Engineer: The target is a bacterial AraC effector-binding domain-containing protein.
Target sequence: MRESDVRIVRLEPMRVAYTLGFGTSPEAEAWGKLLAWAKDKGLLDNFKGHRLFGFNNPDPVPGNPNYGYEQWITVGPDAEPEGEVQVKEFDGGLYAVVRTKLSEITESWQNLAAWVSDGKYEFASNQCLEECLGFTGGVPDLETEFDLYAPIKE
Starting minibinder: SEEDELEEEIEKVLEQLKSIRKMIEKIDSEDDDSESAKIKRKFLKSILSKQEIRLEKLLEALEEELEEQ

Predicted structure:
């Protein structure tokens, strides 16, 4: 990752529908539940109007193979909770952002964390986010692009 | 081969683990009590744990591949 590839972005508040997964592969669980719901609601037919974010929740800890994952899709004001799908407002915030591919995501997170510490910004306490780009109807593969969001304050 | 691909990925993960551990050691050596340092350390520890989980999965997959032969 080159330092010139990091950019500063302010995310505006957004309404999201979300699901949770928990276990040794919580990403697949969270994605599967959200995709089934989104397909049922017809959201997958015109996906350009929606953004997809995810993050560990709870974070993995040493010695425990189980962790959580929270998967979001942006929605309009009419979306309502349904079954395992919940809805909430996300307040936005200021982020340092880098583009990566899923196959490189761990190294990219390391480099972004280092970049923030070496620059003029401080880490903020908001959750980190990874935004799935180029969604094609299924769980991301190794070539799928992501934007990684590290929360910052000046 | 499947075995060779698994072994290559295992080596990649081991190098990433080494790299992440060095970053955490550097933070610890700097004796920085700021909230930003605490947040960074916590984040790096979560990445480390996720890669440790991935390593165990890869080792199990390799063992299964060898047993099928």
């Amino acid at each position: 990752m080159r330092e010139s590839d990091v950019r500063i972005v302010r995310l505006e508040p957004m309404r999201v529908a979300y699901t949770l997964g928990f276990g040794t592969s919580p990403e697949a669980e969270a994605w599967g539940k959200l995709l089934a719901w989104a397909k049922d609601k017809g959201l997958l037919d015109n996906f350009k109007g929606h953004r997809l974010f995810g993050f560990n929740n709870p974070d993995p800890v040493p010695g425990n193979p189980n962790y959580g994952y929270e998967q979001w899709i942006t929605v309009g004001p009419d979306a309502e909770p349904e079954g395992e799908v919940q809805v909430k407002e996300f307040d936005g915030g200021l982020y340092a952002v880098v583009r990566t591919k899923l196959s490189e995501i761990t190294e990219s997170w390391q480099n972004l964390a280092a970049w923030v510490s070496d620059g003029k910004y401080e880490f903020a306490s908001n959750q980190c986010l990874e935004e799935c780009l180029g969604f094609t109807g299924g769980v991301p593969d190794l070539e799928t692009e992501f934007d990684l969001y590290a929360p910052i304050k000046e | 081969s499947e075995e060779d691909e698994l072994e290559e990925e295992i080596e990649k993960v081991l190098e990433q683990l080494k790299s992440i551990r060095k970053m955490i050691e550097k933070i610890d050596s700097e004796d920085d009590d700021s909230e930003s340092a605490k947040i960074k350390r916590k984040f790096l520890k979560s990445i480390l744990s996720k890669q440790e989980i991935r390593l165990e999965k890869l080792l199990e997959a390799l063992e299964e591949e060898l047993e099928e032969q």

Analyst: All structures and binding effects here are predictions and may be mistaken.

Engineer: How does the binder change Ile20Thr affect affinity?

Analyst: It's predicted to lower it. Ile20, on the first helix, rests against target Gln110, which the smaller threonine hardly reaches. Binder Met23 also loses Gln110, and new contacts elsewhere apparently don't compensate.

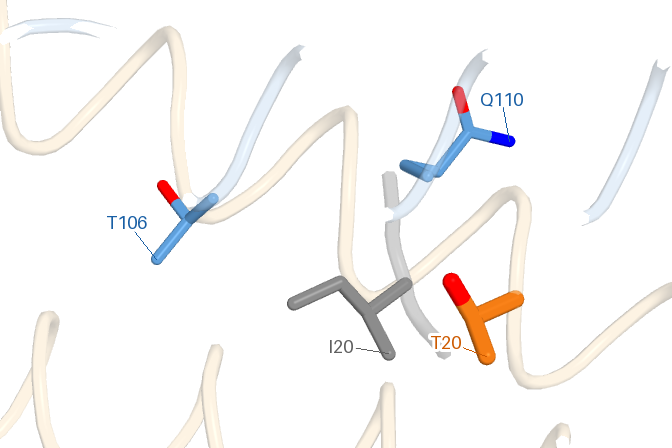
Ile20Thr near target Thr106 and Gln110, with the old side chain gray, the new one orange and target residues blue. The close-ups each come from a single predicted structure, whose polar contacts are dashed; some don't hold up in repeat predictions, and the text doesn't count them.

Engineer: Is Lys57Glu, on the second helix, bad news for binding?

Analyst: Yes, predicted binding suffers. Lys57 hydrogen-bonds to target Ser25 and the Thr24 backbone, while glutamate only grazes Thr24. Its negative charge may be unwelcome near target Glu27.

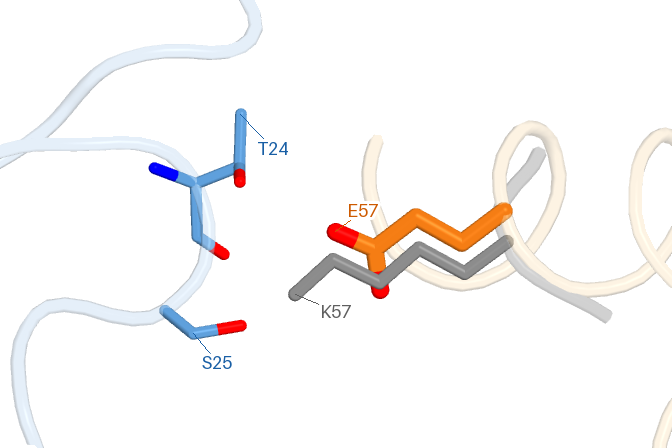
Lys57Glu with target Thr24 and Ser25.

Engineer: Ile39Gln would impair recognition of the target. True?

Analyst: True, and severely, by the prediction. Ile39, on the second helix, lies against the target loop of Phe123, Ala124 and Ser125. Glutamine loses Ala124, and its polar amide probably suits this partly greasy patch poorly.

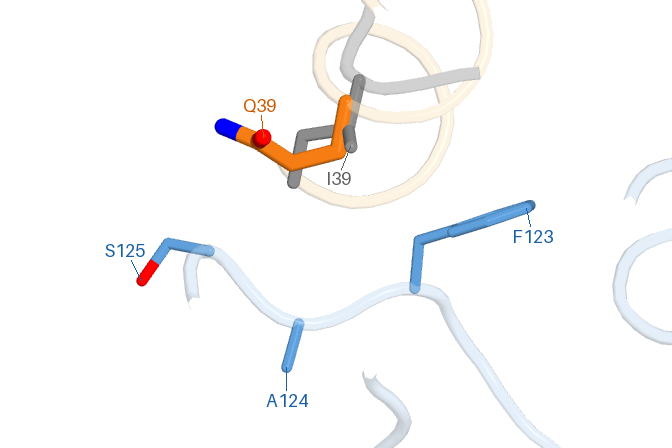
Ile39Gln with target Phe123, Ala124 and Ser125.

Engineer: If we swap in Phe43Leu, a turn further along, does the binder hold on any differently?

Analyst: Yes, it's expected to hold better, so this becomes the baseline. Leucine keeps target Trp109 and Cys128 and trades Ala113 for Phe123. Binder Ser46 gains hydrogen bonds to target Asn56 and Asp59, so the smaller hydrophobic side chain may let the helix settle more snugly.

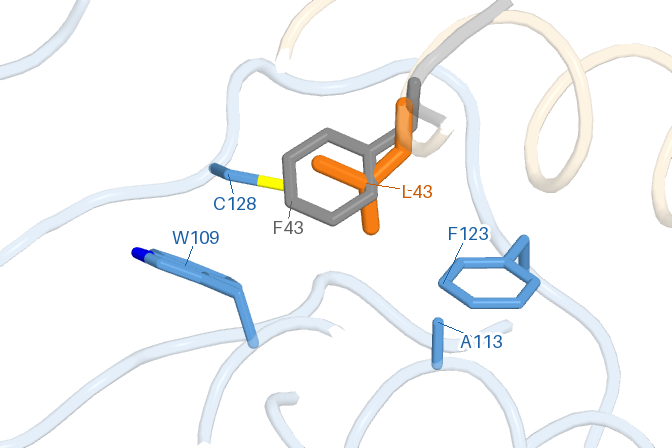
Phe43Leu among target Trp109, Ala113, Phe123 and Cys128.

Engineer: Would Ser36Asn tighten or loosen the grip?

Analyst: Loosen it, the prediction says. Both residues touch target Glu122 and hydrogen-bond to the Phe123 backbone, so the contacts don't explain the drop.

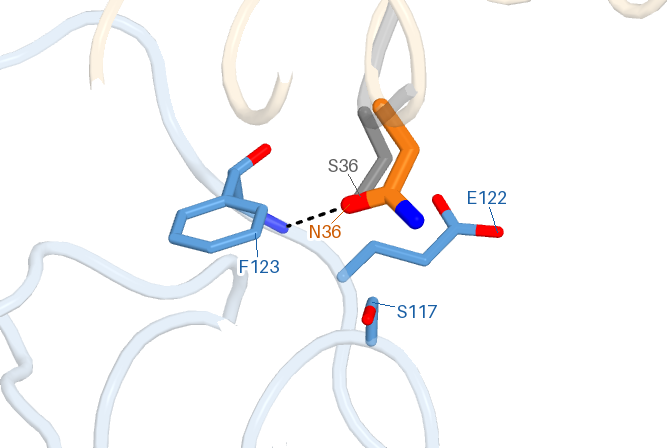
Ser36Asn with target Ser117, Glu122 and Phe123.

Engineer: True or false: Gln16Ser, Ile20Ser, Ile47Trp and Lys50Met together would cost some binding.

Analyst: True, the predicted loss is large, and the mutant can't be placed reliably. In the baseline, Gln16 skims target Thr106 and Gln110, Ile20 touches Gln110, and Ile47 meets Trp109. Lys50 forms a salt bridge with target Glu27 and a hydrogen bond with Asn56. Methionine can't replace those, and tryptophan may crowd the interface, but no single change can be blamed.

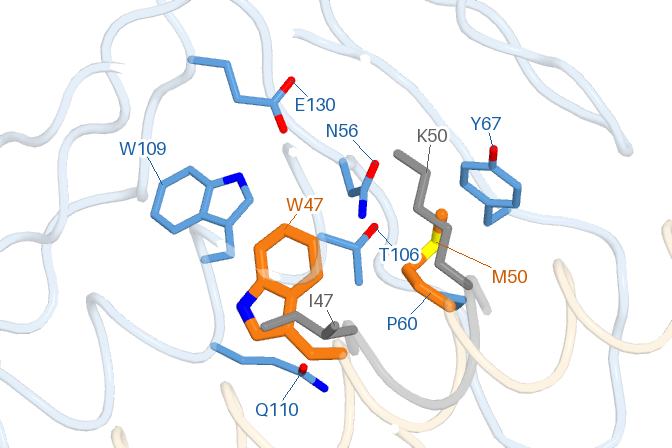
Lys50Met and Ile47Trp with target residues including Asn56, Tyr67 and Trp109.

Engineer: What do Met23Gln, Ser46Pro, Lys50Arg and Ile53Leu together do to affinity?

Analyst: They probably lower it sharply, and no trustworthy bound arrangement emerges. Met23 normally contacts target Gln110 and Ala114, Ser46 and Lys50 both bond to target Asn56, and Ile53 rests on target Pro65 and Tyr67. Proline removes the Ser46 hydroxyl, but the cause can't be separated out.

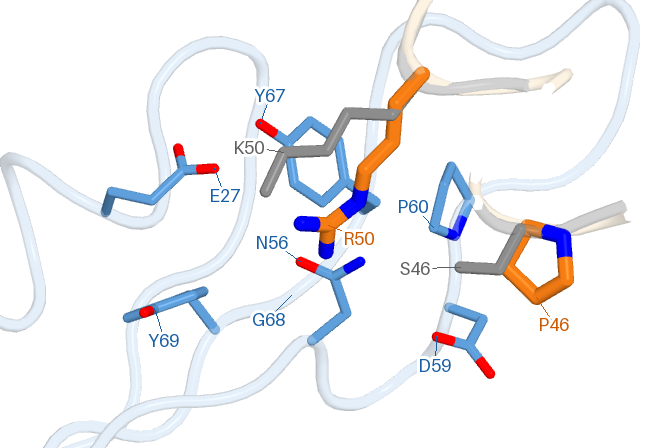
Lys50Arg and Ser46Pro, laid onto the earlier design's pose, near target Glu27, Asn56, Asp59 and Tyr67.

Engineer: Does Ile20Leu spell trouble for binding?

Analyst: No, it's predicted to be about neutral, so the baseline stands. Leucine meets target Gln110 as isoleucine does. Given the threonine result, hydrophobic bulk seems to matter more here than exact shape.

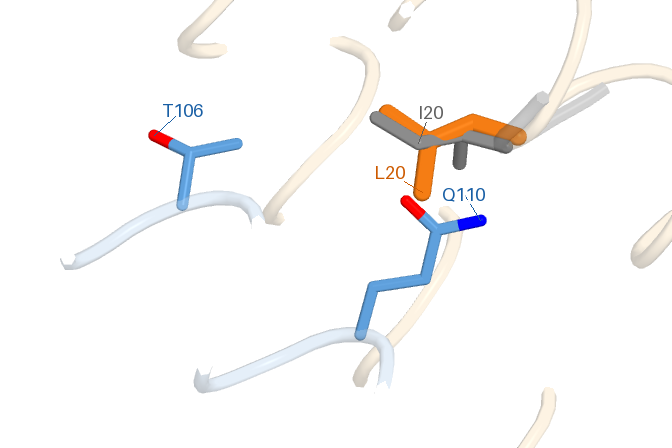
Ile20Leu with target Thr106 and Gln110.

Engineer: Lys57Gln would impair recognition. True?

Analyst: Not true; predicted recognition stays about steady, and we keep lysine. Glutamine loses the hydrogen bond to the target's Thr24 backbone and only brushes that residue. That suggests glutamate's problem is its charge more than the missing bond.

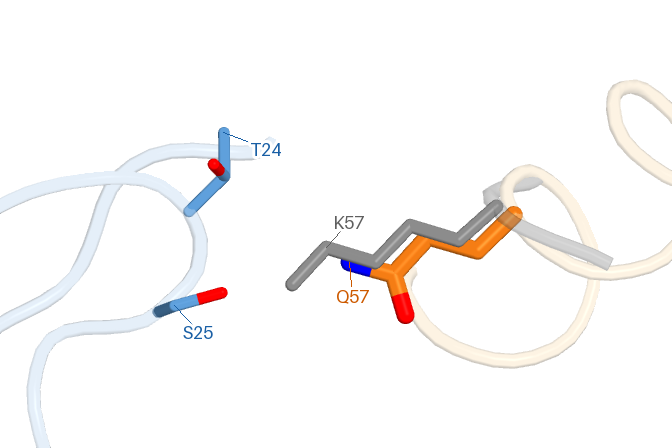
Lys57Gln with target Thr24 and Ser25.

Engineer: With Ile53Ser swapped in, is the hold any different?

Analyst: Yes, the modelled hold weakens. Ile53 covers target Pro65 and Tyr67, whereas serine scarcely touches Asn64 and Pro65. Binder Ser46 also loses its bond to target Asp59. Those two rings likely need a larger nonpolar partner.

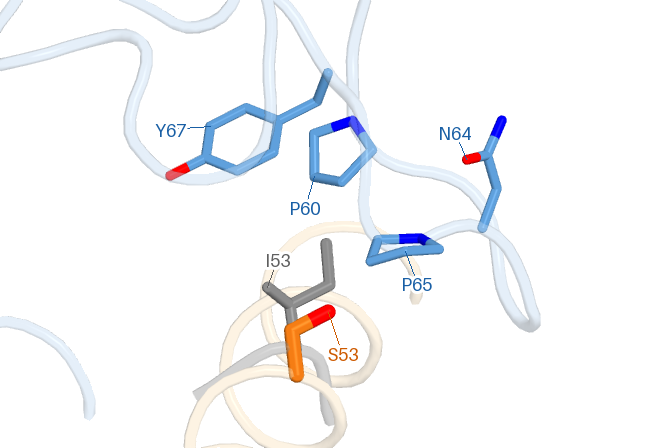
Ile53Ser with target Pro60, Asn64, Pro65 and Tyr67.

Engineer: Would Met23Thr, Leu43Ile, Ser46Gly and Ile47Leu together tighten or loosen the grip?

Analyst: Neither, likely, so the baseline stays. Thr23 swaps nonpolar contact for a hydrogen bond to target Gln110, and Leu47 reaches Gln110 as well as Trp109. Ile43 loses target Trp109, and Gly46 gives up serine's hydrogen bonds. Gains and losses may cancel.

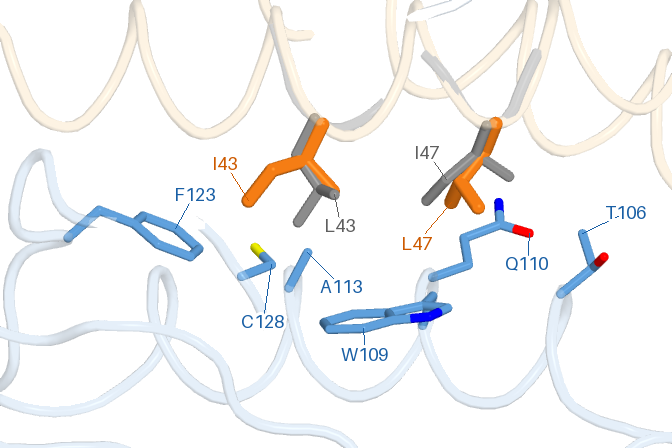
Leu43Ile and Ile47Leu with target residues including Trp109, Gln110, Phe123 and Cys128.

Engineer: True or false: Ser36Trp would cost some binding.

Analyst: True, predicted binding falls steeply, with no dependable placement on the target. Serine sits against target Glu122 and the Phe123 backbone, where a bulky indole probably doesn't fit.

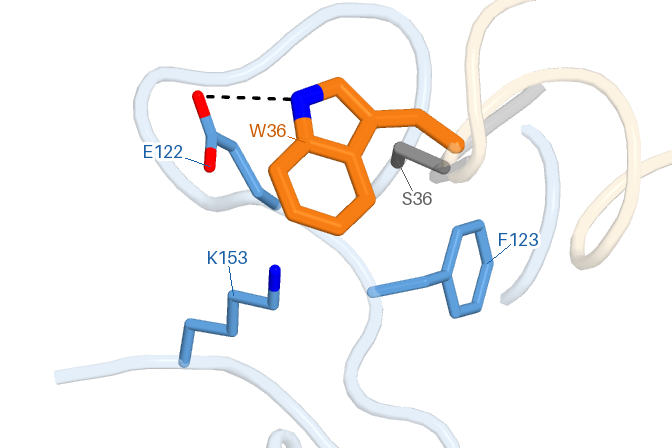
Ser36Trp with target Glu122, Phe123 and Lys153.

Engineer: How does affinity respond to Ile39Met, Leu43Val, Lys50Ile and Ile53Ala?

Analyst: It's expected to drop a long way, and the complex is too uncertain to read. The changes alter both residues facing target Phe123, remove the charge paired with target Glu27, and shrink the side chain covering target Pro65 and Tyr67. Any of these could contribute.

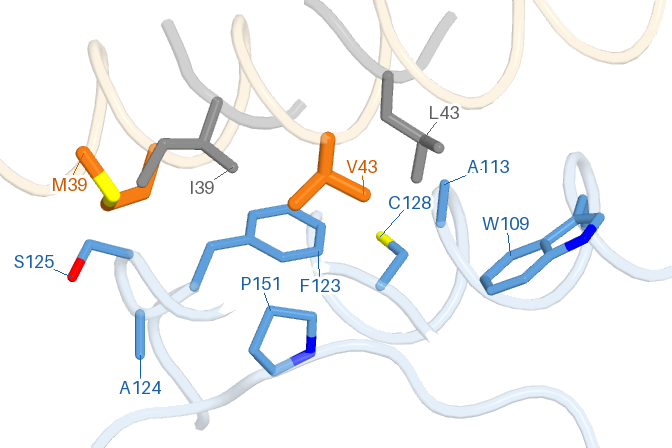
Ile39Met and Leu43Val with target residues including Trp109, Phe123 and Cys128.

Engineer: Is Lys50Arg on its own bad news?

Analyst: No, good news: predicted binding rises, making this the baseline. Arginine keeps target Asn56 and Tyr67 but moves the salt bridge from Glu27 to Glu130. Its broad guanidinium group may span this polar site better, though binder Gln51 loses its hydrogen bond to target Thr106. The earlier combination containing it evidently masked the benefit.

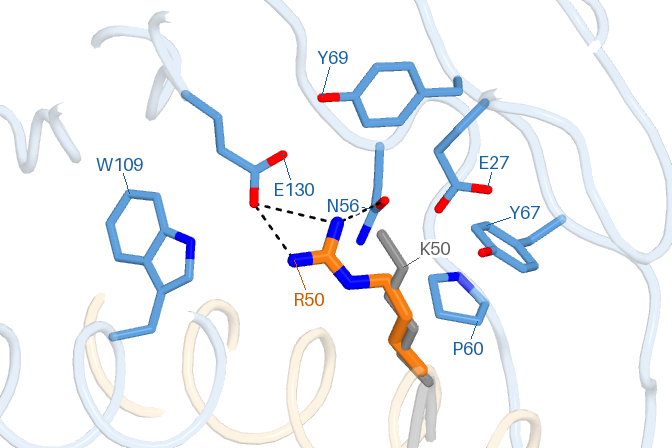
Lys50Arg with target residues including Glu27, Asn56, Tyr67 and Glu130.

Engineer: Met23Lys, Ser36Asn, Ser46Pro and Ser49Leu together would impair recognition. True?

Analyst: Not true; recognition is predicted to improve, and all four enter the baseline. Lys23 hydrogen-bonds to target Gln110 but loses Ala114, and Asn36 keeps serine's contacts. Pro46 exchanges hydrogen bonds for packing against target Asp59 and Pro60. Leu49 extends serine's contact with Pro60 to Val61 and Pro62. Binder Leu44 also gains target Trp109 and Ala113, while Ile20 leaves Gln110. Better nonpolar coverage could explain it, but no one change earns the credit, and Ser36Asn alone is unfavorable in an earlier baseline.

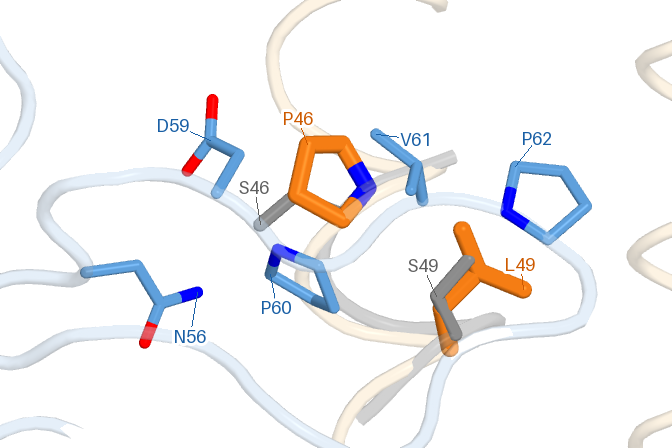
Ser46Pro and Ser49Leu with target Asn56, Asp59, Pro60, Val61 and Pro62.

Engineer: If we swap in Leu43Asp, Ile47Leu, Ile53Met and Arg54Lys, does the hold differ?

Analyst: Yes, it's computed to weaken greatly. Asp43 keeps target Cys128 but loses Trp109 and Phe123, and binder Asn36 loses its contacts with the target loop. Leu47 loses target Thr106, Met53 trades target Tyr67 for Pro60, and Lys54 preserves the salt bridge to target Glu27. A charge in the hydrophobic patch is the likeliest cause, though it isn't tested alone.

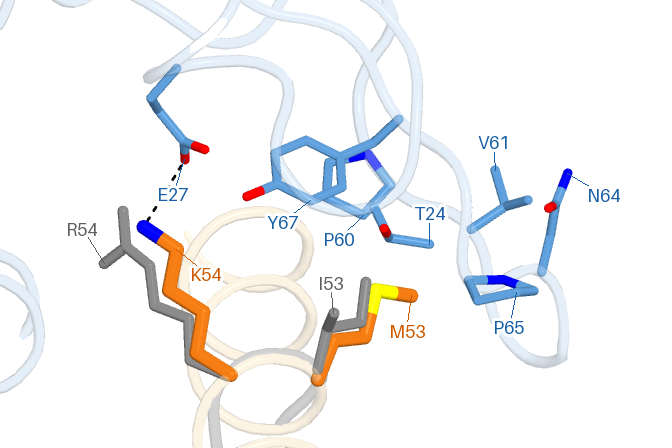
Ile53Met and Arg54Lys with target residues including Glu27, Pro60, Pro65 and Tyr67.

Engineer: Which design comes out best?

Analyst: The one carrying Met23Lys, Ser36Asn, Phe43Leu, Ser46Pro, Ser49Leu and Lys50Arg. It's predicted to bind far better than the start, with a confidently modelled interface.
Final sequence: SEEDELEEEIEKVLEQLKSIRKKIEKIDSEDDDSENAKIKRKLLKPILLRQEIRLEKLLEALEEELEEQ

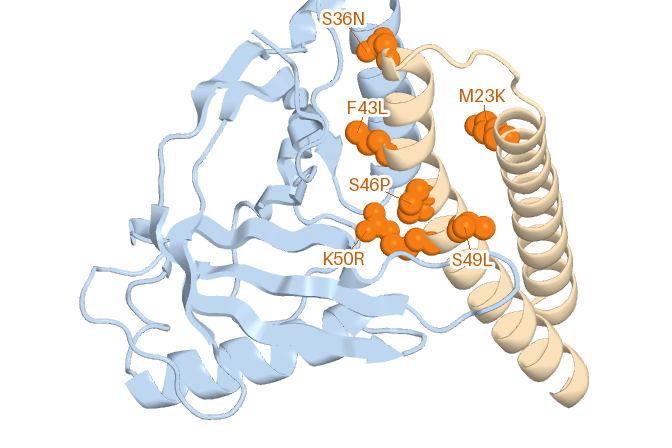
The final complex, with the target pale blue, the binder pale orange and side chains that differ from the start as orange spheres.

Engineer: So what does this target want from a binder?

Analyst: The predictions favor an interface carried mainly by the binder's second helix, with medium-sized hydrophobic side chains. Ile39, Leu43, Leu44 and Ile47 cover the region around target Trp109 and Phe123, while Pro46, Leu49 and Ile53 cover the target surface from Pro60 to Tyr67.

Around these, they favor polar partners: binder Arg50 for target Asn56 and Glu130, a positive residue at 54 for target Glu27, Lys40 for target Ser117, and a compact hydrogen-bonding residue at 36. On the first helix, Lys23 meets target Gln110.

They argue against glutamine at binder position 39, tryptophan at 36, serine at 53, glutamate at 57 and, in the starting design, threonine at 20. Less certainly, since these appear only in combinations, they disfavor a negative charge at 43 and losing the positive charge at 50.